User: The target is a DUF4279 domain-containing protein from Chitinophaga, possibly just one domain of it, and the design is a 76-residue minibinder.

Target sequence: MPCNLRITGKDFDISSFLSGTELLVVKTGSKGEPRSPLRPNGEKLPYTFLTIETSRAEFGDFDTQVKDTIVYFQMHREQLLQIKETKGIDQVSLDFGIESSEDQFSQQIFLPVELIGLAAELGISIQISIYRGEYH

Starting binder: MKIPIDEEQLEDILEAALPDLPESQLDYLEYLIRKALKKGRLDTIMKVRFGDIEVDLKVFREGDGYFVDIDVRRVR

What is the site like?

Expert: It spans strands and loops of the target, with basic Arg6, Lys27 and Arg35, aromatic Phe59 and Tyr131, acidic Glu99, and a loop ending at His136. The binder meets it with two helices, loops and a strand. All structures and binding effects here are computed predictions, with nothing measured in a laboratory.

User: Taking the starting binder as the parent sequence, what happens with Glu11 to Asp, Tyr28 to Arg and Arg41 to Leu?

Expert: The variant scores below the parent. Shorter Asp11 loses the salt bridge to target Lys27. Arg28 pairs with target Asp95 but gives up tyrosine's hydrogen bonds to target Glu99 and Gly133, while Leu41 still rests on target Tyr135. Either loss could contribute.

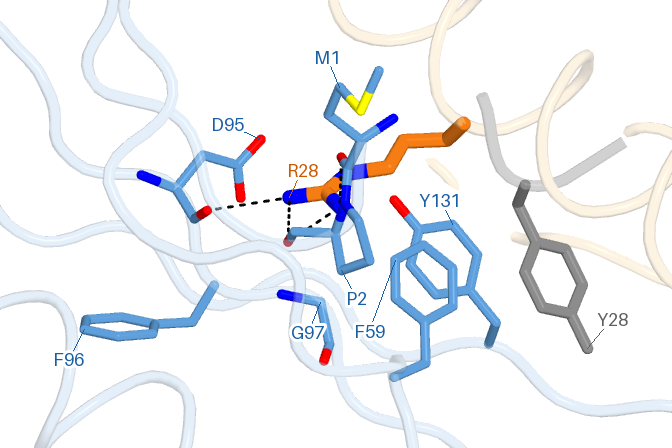
Tyr28 to Arg near target Phe59, Asp95 and Tyr131, with the old side chain gray, the new one orange and target residues blue. The close-ups each come from a single predicted structure, whose polar contacts are dashed; the discussion ignores those that don't recur across predictions.

User: And Asp27 to Trp, Lys35 to Arg and Lys47 to Thr?

Expert: Predicted affinity increases, and this becomes the parent sequence. The large Trp27 ring lies against target Met1 and Asn4, which aspartate hardly reached. Binder Arg35 keeps the salt bridge to target Glu99 and adds a hydrogen bond to target Tyr135, while Thr47 hydrogen-bonds to target His136. Any of these might help.

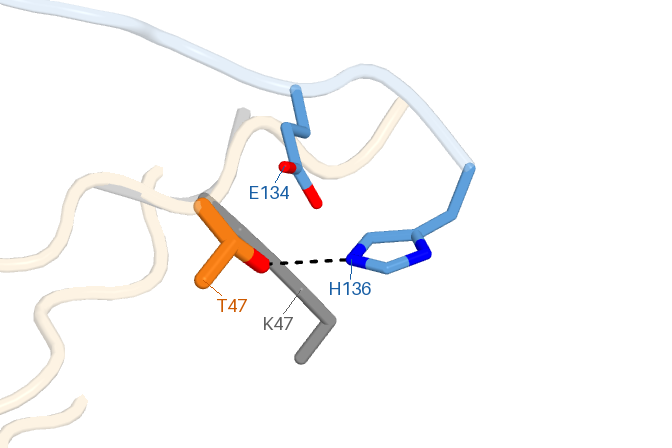
Lys47 to Thr beside target Glu134 and His136.

User: What about Ile45 to Leu?

Expert: The ranking is essentially unchanged, so the parent stays. This loop residue bonds to target His136 backbone to backbone, which either side chain allows. Leucine's added packing there brings no evident benefit.

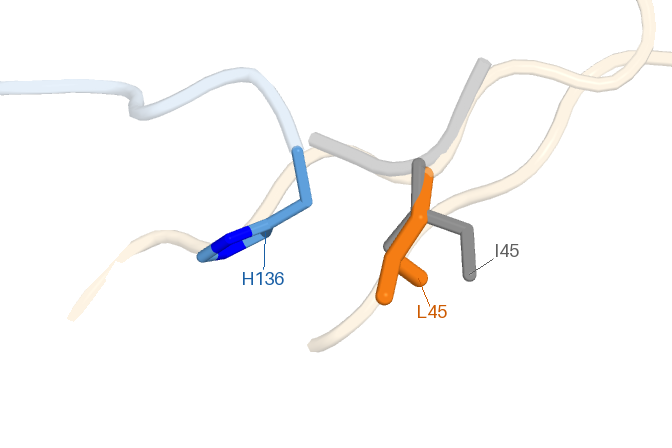
Ile45 to Leu beside target His136.

User: How do Glu23 to Asp, Trp27 to Asp and Tyr28 to Phe fare?

Expert: They score level with the parent, which is kept. Asp23 retains salt bridges to target Arg6 and Lys27 and adds target Arg35, while Asp27 loses tryptophan's packing. Phe28 lacks tyrosine's hydrogen-bonding hydroxyl but still sits against target Phe59, Glu99 and Tyr131. Gains and losses may cancel.

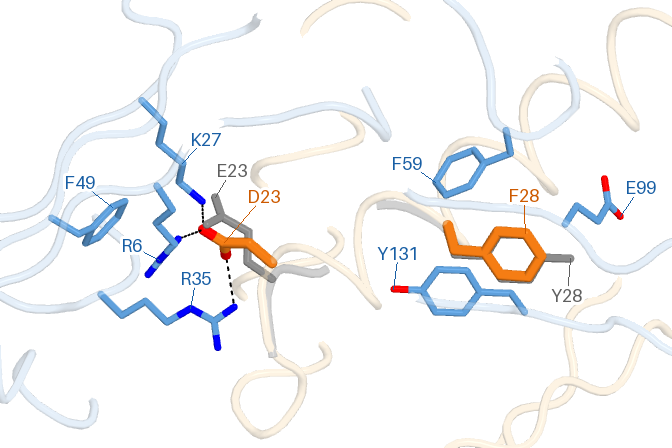
Tyr28 to Phe and Glu23 to Asp, with target Arg6, Lys27, Phe59 and Tyr131.

User: What does Tyr31 to Phe do?

Expert: Predicted affinity holds steady, and Tyr31 stays. Both rings lean on target Phe59 from the second helix, suggesting the hydroxyl is dispensable.

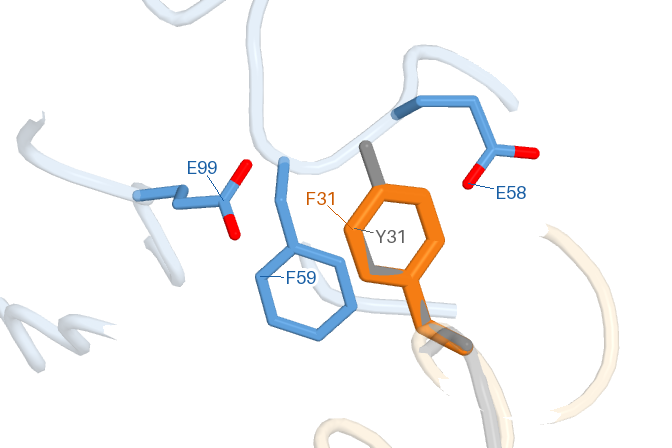
Tyr31 to Phe near target Glu58, Phe59 and Glu99.

User: What about Ala16 to Val, Tyr28 to Thr and Leu32 to Lys?

Expert: That is a large predicted loss, with no reliable placement of the binder. In the parent, Ala16 nestles against target Leu38 and Arg39, Tyr28 meets the target's aromatic patch, and Leu32 only grazes target Glu99. Valine may crowd its spot, and threonine probably cannot replace a ring.

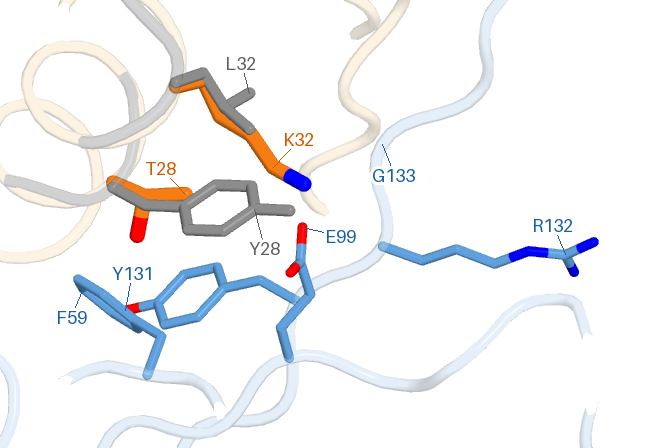
Tyr28 to Thr and Leu32 to Lys, laid onto the parent's pose near target Phe59, Glu99 and Tyr131.

User: And Asp12 to Tyr, Tyr28 to Ile and Leu32 to Lys?

Expert: This variant ranks far lower. Tyr12 gains contact with target Ser36 and Pro37, and Lys32 pairs with target Glu99. However, Ile28 loses the hydrogen bonds to target Glu99 and Gly133, and binder Glu15 parts from target Arg35. The new contacts apparently cannot compensate.

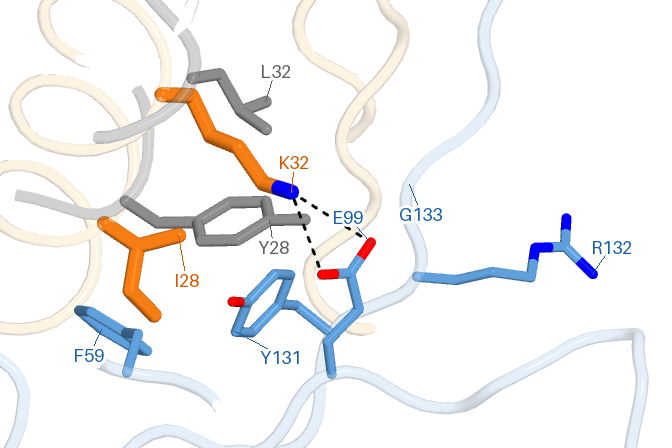
Tyr28 to Ile and Leu32 to Lys near target Phe59, Glu99 and Tyr131.

User: What comes of Glu23 to Ile, Tyr28 to Ser and Arg41 to Tyr?

Expert: They are computed to be strongly unfavorable, and the binding pose is uncertain. Isoleucine cannot form Glu23's salt bridges to target Arg6 and Lys27, and serine offers little of Tyr28's packing surface. The parent's Arg41 contact with target Tyr135 is also at stake, so no single cause stands out.

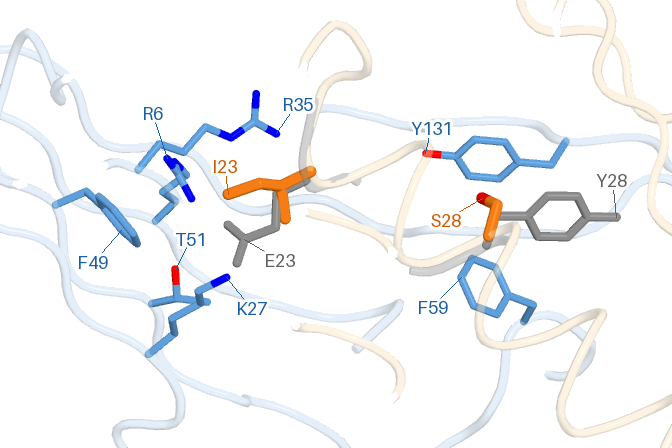
Tyr28 to Ser and Glu23 to Ile, laid onto the parent's pose near target Arg6, Lys27 and Phe59.

User: How about Ile13 to Ala?

Expert: There is no appreciable predicted change, so Ile13 remains. Both residues merely brush target Leu38 from the first helix, leaving little to lose.

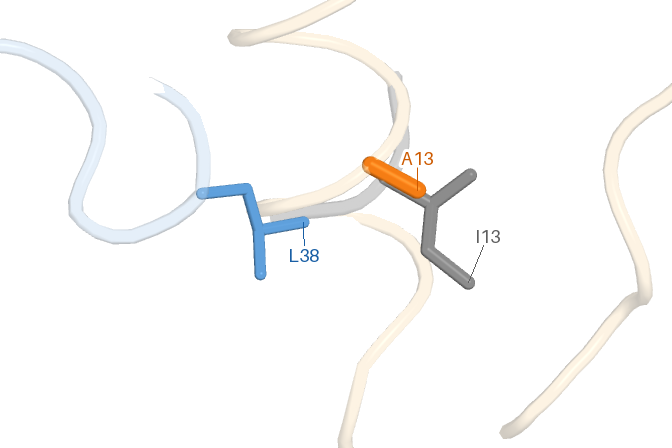
Ile13 to Ala near target Leu38.

User: And Asp12 to Met, Glu23 to Gln and Trp27 to Gln?

Expert: The variant ranks alongside the parent and is set aside. Met12 extends its packing from target Leu38 to Pro37. Gln23 trades salt bridges for hydrogen bonds to target Arg6 and Thr51, and Gln27 trades packing for one to target Asn4. Neutral polar partners seem acceptable in this combination.

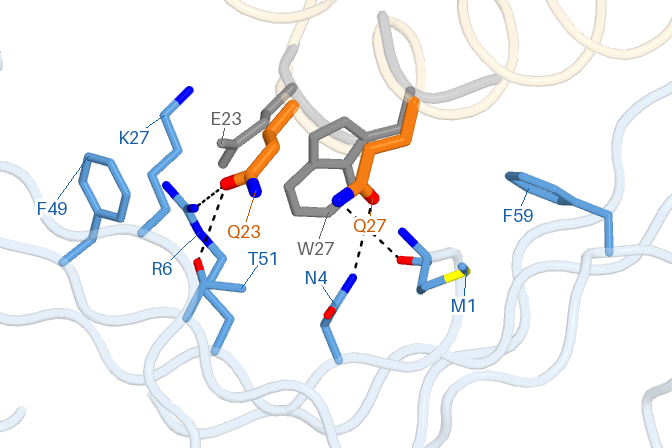
Glu23 to Gln and Trp27 to Gln near target Asn4, Arg6 and Thr51.

User: What does Glu23 to Lys do?

Expert: Predicted affinity decreases. The salt bridges to target Arg6 and Lys27 vanish, and a positive charge now sits near that lysine. Lost attraction and added repulsion likely outweigh new packing on target Phe49 and a bridge between binder Asp12 and target Lys27.

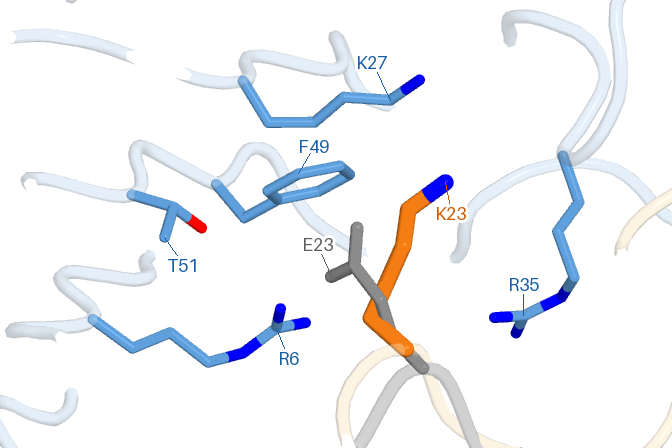
Glu23 to Lys among target Arg6, Lys27 and Phe49.

User: What about Leu21 to Gln?

Expert: It scores below the parent. The loop's backbone hydrogen bond to target Arg35 disappears, as does binder Glu15's salt bridge to the same residue. Glutamine has the same backbone, so the effect is probably indirect: leucine may hold the loop in shape.

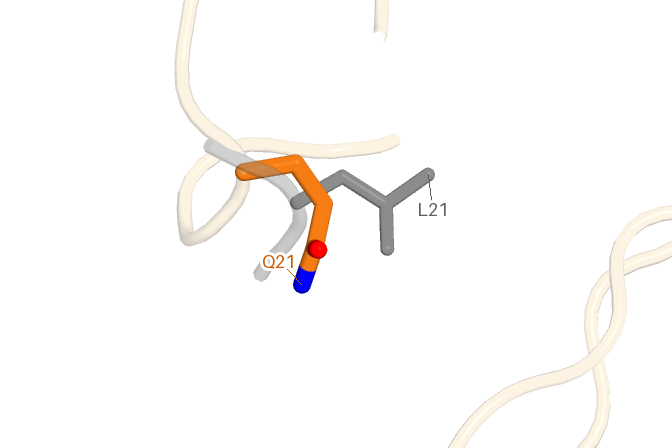
Leu21 to Gln, with no target residue close enough to be drawn.

User: And binder Arg35 to Lys, Ile45 to Pro and Thr47 to Pro?

Expert: Together they give a predicted loss. Lys35 keeps target Glu99 but drops the hydrogen bond to target Tyr135. Backbone bonds from position 45 to target His136 and from 47 to target Glu134 both disappear. Proline lacks an amide hydrogen and restricts the backbone, plausibly spoiling this pairing.

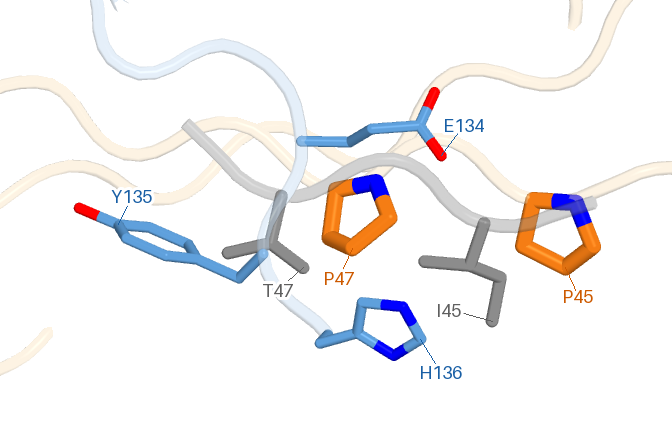
Thr47 to Pro and Ile45 to Pro beside target Glu134, Tyr135 and His136.

User: How does Met46 to Val fare?

Expert: It brings a predicted gain and joins the parent sequence. Valine keeps methionine's packing on target Tyr135 and adds Gly133, although binder Thr44 loses touch with that tyrosine. Its compact, branched side chain suits a strand and may steady the neighboring backbone bonds.

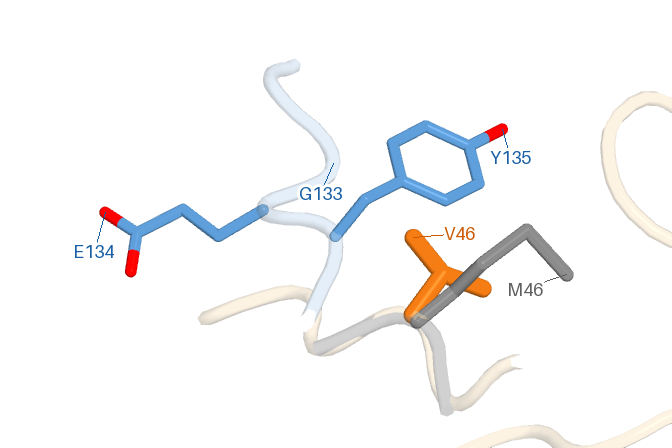
Met46 to Val against target Gly133, Glu134 and Tyr135.

User: What about Glu23 to Lys, Tyr28 to Arg and Tyr31 to Asp?

Expert: Predicted affinity decreases sharply, and no dependable pose emerges. Lys23 was already unfavorable alone. The other swaps remove both rings resting on target Phe59 and put an acid where Tyr31 touched target Glu58, which may compound the damage.

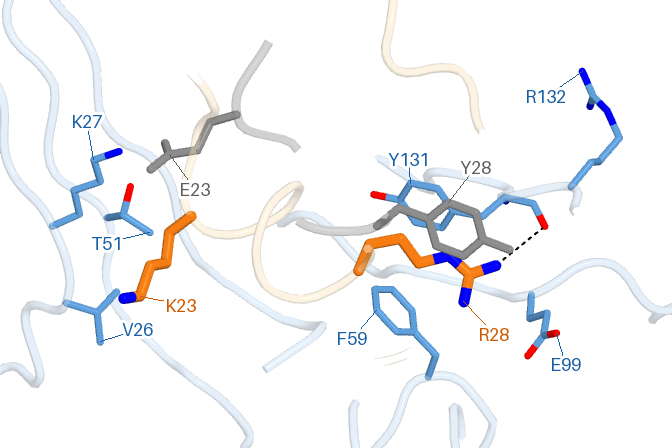
Tyr28 to Arg and Glu23 to Lys, with target Lys27, Phe59, Glu99 and Tyr131.

User: And Glu11 to Phe, Ser24 to Gly and Trp27 to Asp?

Expert: This variant ranks higher and becomes the parent sequence. Phe11 packs against target Lys27 in place of a salt bridge. Gly24 loses serine's side-chain hydrogen bond to target Tyr131 but keeps the backbone one. Asp27 exchanges packing for a salt bridge to target Arg6, while binder Glu23 loses its bridge to target Lys27 and bonds to Thr51. Glycine may permit a closer fit, but no swap is isolated.

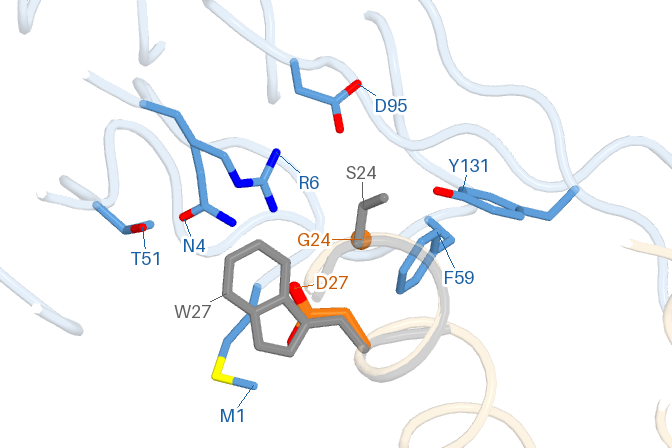
Trp27 to Asp and Ser24 to Gly near target Asn4, Arg6 and Tyr131.

User: What happens with Ala16 to Asp, Tyr28 to Asn and Leu32 to Ser?

Expert: The variant scores far below the parent, without a trustworthy docking position. Aspartate brings charge to a spot beside target Leu38, and asparagine removes the ring from target Phe59 and Tyr131. Leu32 scarcely meets the target, though serine there might weaken the binder's helix.

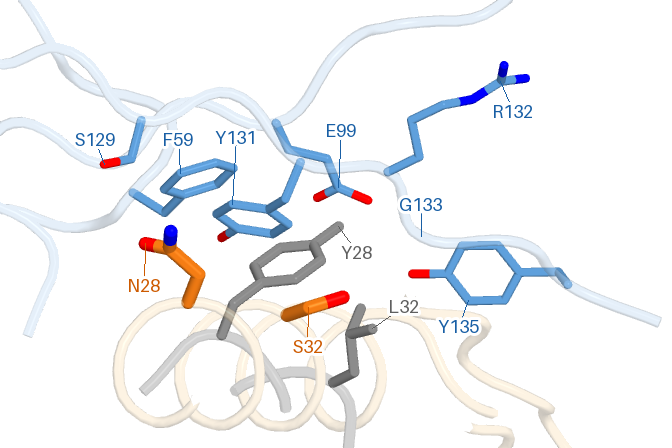
Tyr28 to Asn and Leu32 to Ser near target Phe59, Glu99 and Tyr131.

User: How about Glu23 to Asp alone?

Expert: The prediction is a tie, and Glu23 stays. Aspartate keeps target Arg6 and adds bridges to target Lys27 and Arg35, but loses the bond to target Thr51, while binder Phe11 leaves target Lys27. Either acid appears to suit this basic patch.

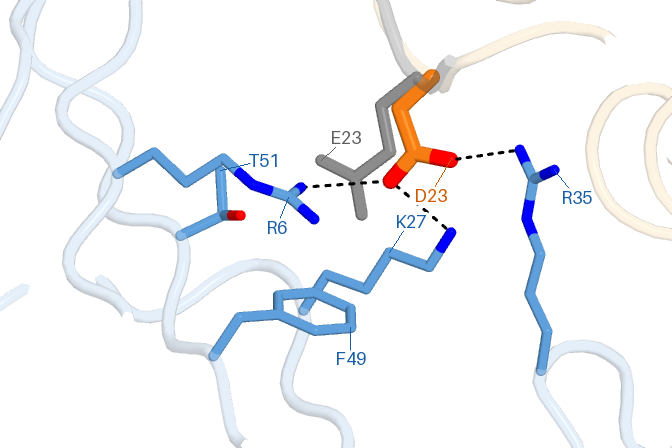
Glu23 to Asp among target Arg6, Lys27, Arg35 and Thr51.

User: And Ala16 to His, Asp27 to Met and Tyr28 to Phe?

Expert: They are computed to be very unfavorable. His16 loses alanine's packing and its backbone bond to target Arg39, and binder Pro19 loses its bond to target Arg35. Met27 trades the salt bridge to target Arg6 for packing on Met1 and Phe59, and Phe28 keeps its packing without the hydrogen bonds. Since an earlier variant tolerated Phe28, crowding at 16 is a plausible contributor.

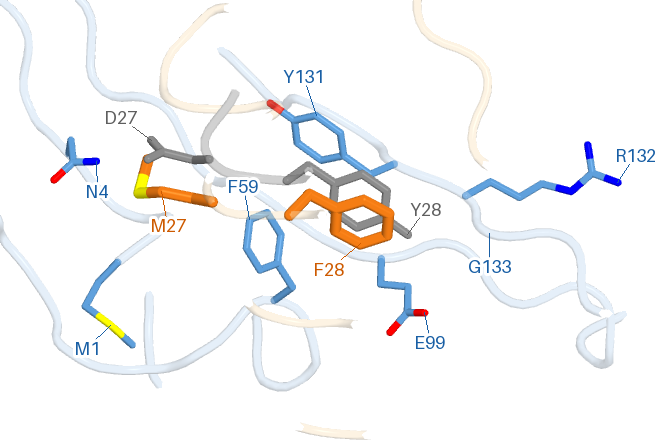
Tyr28 to Phe and Asp27 to Met near target Met1, Phe59 and Tyr131.

User: Which design is best overall?

Expert: The current parent ranks far above the start, with a confidently predicted interface. It carries Glu11 to Phe, Ser24 to Gly, Lys35 to Arg, Met46 to Val and Lys47 to Thr, with position 27 back at Asp.

Final binder: MKIPIDEEQLFDILEAALPDLPEGQLDYLEYLIRRALKKGRLDTIVTVRFGDIEVDLKVFREGDGYFVDIDVRRVR

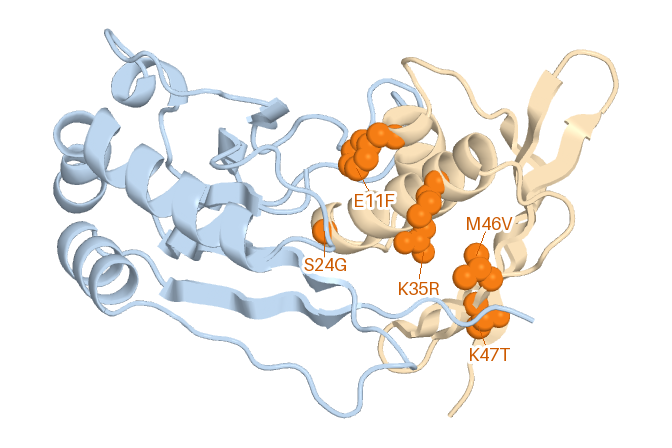
The final complex, with the target pale blue, the binder pale orange and side chains that differ from the start as orange spheres.

User: What does this target want from a binder?

Expert: The predictions favor rings at binder positions 28 and 31 against target Phe59, with Tyr28 also reaching target Glu99 and Tyr131. Every variant without a ring at 28 ranks lower, though each includes other swaps. The target's basic patch suits an acid at 23, possibly glutamine, but not lysine. Position 27 accepts varied chemistry, with aspartate able to pair with target Arg6.

Near target Arg35 and Arg39, the predictions favor keeping binder Glu15, Leu21 and small Ala16, although only the leucine is tested alone. Along target Gly133 to His136, they favor valine at 46 and backbone hydrogen bonds at 45 and 47, where proline is best avoided. Binder Phe11, Gly24, Arg35 and Thr47 all belong to favorable combinations, but their individual contributions remain unknown.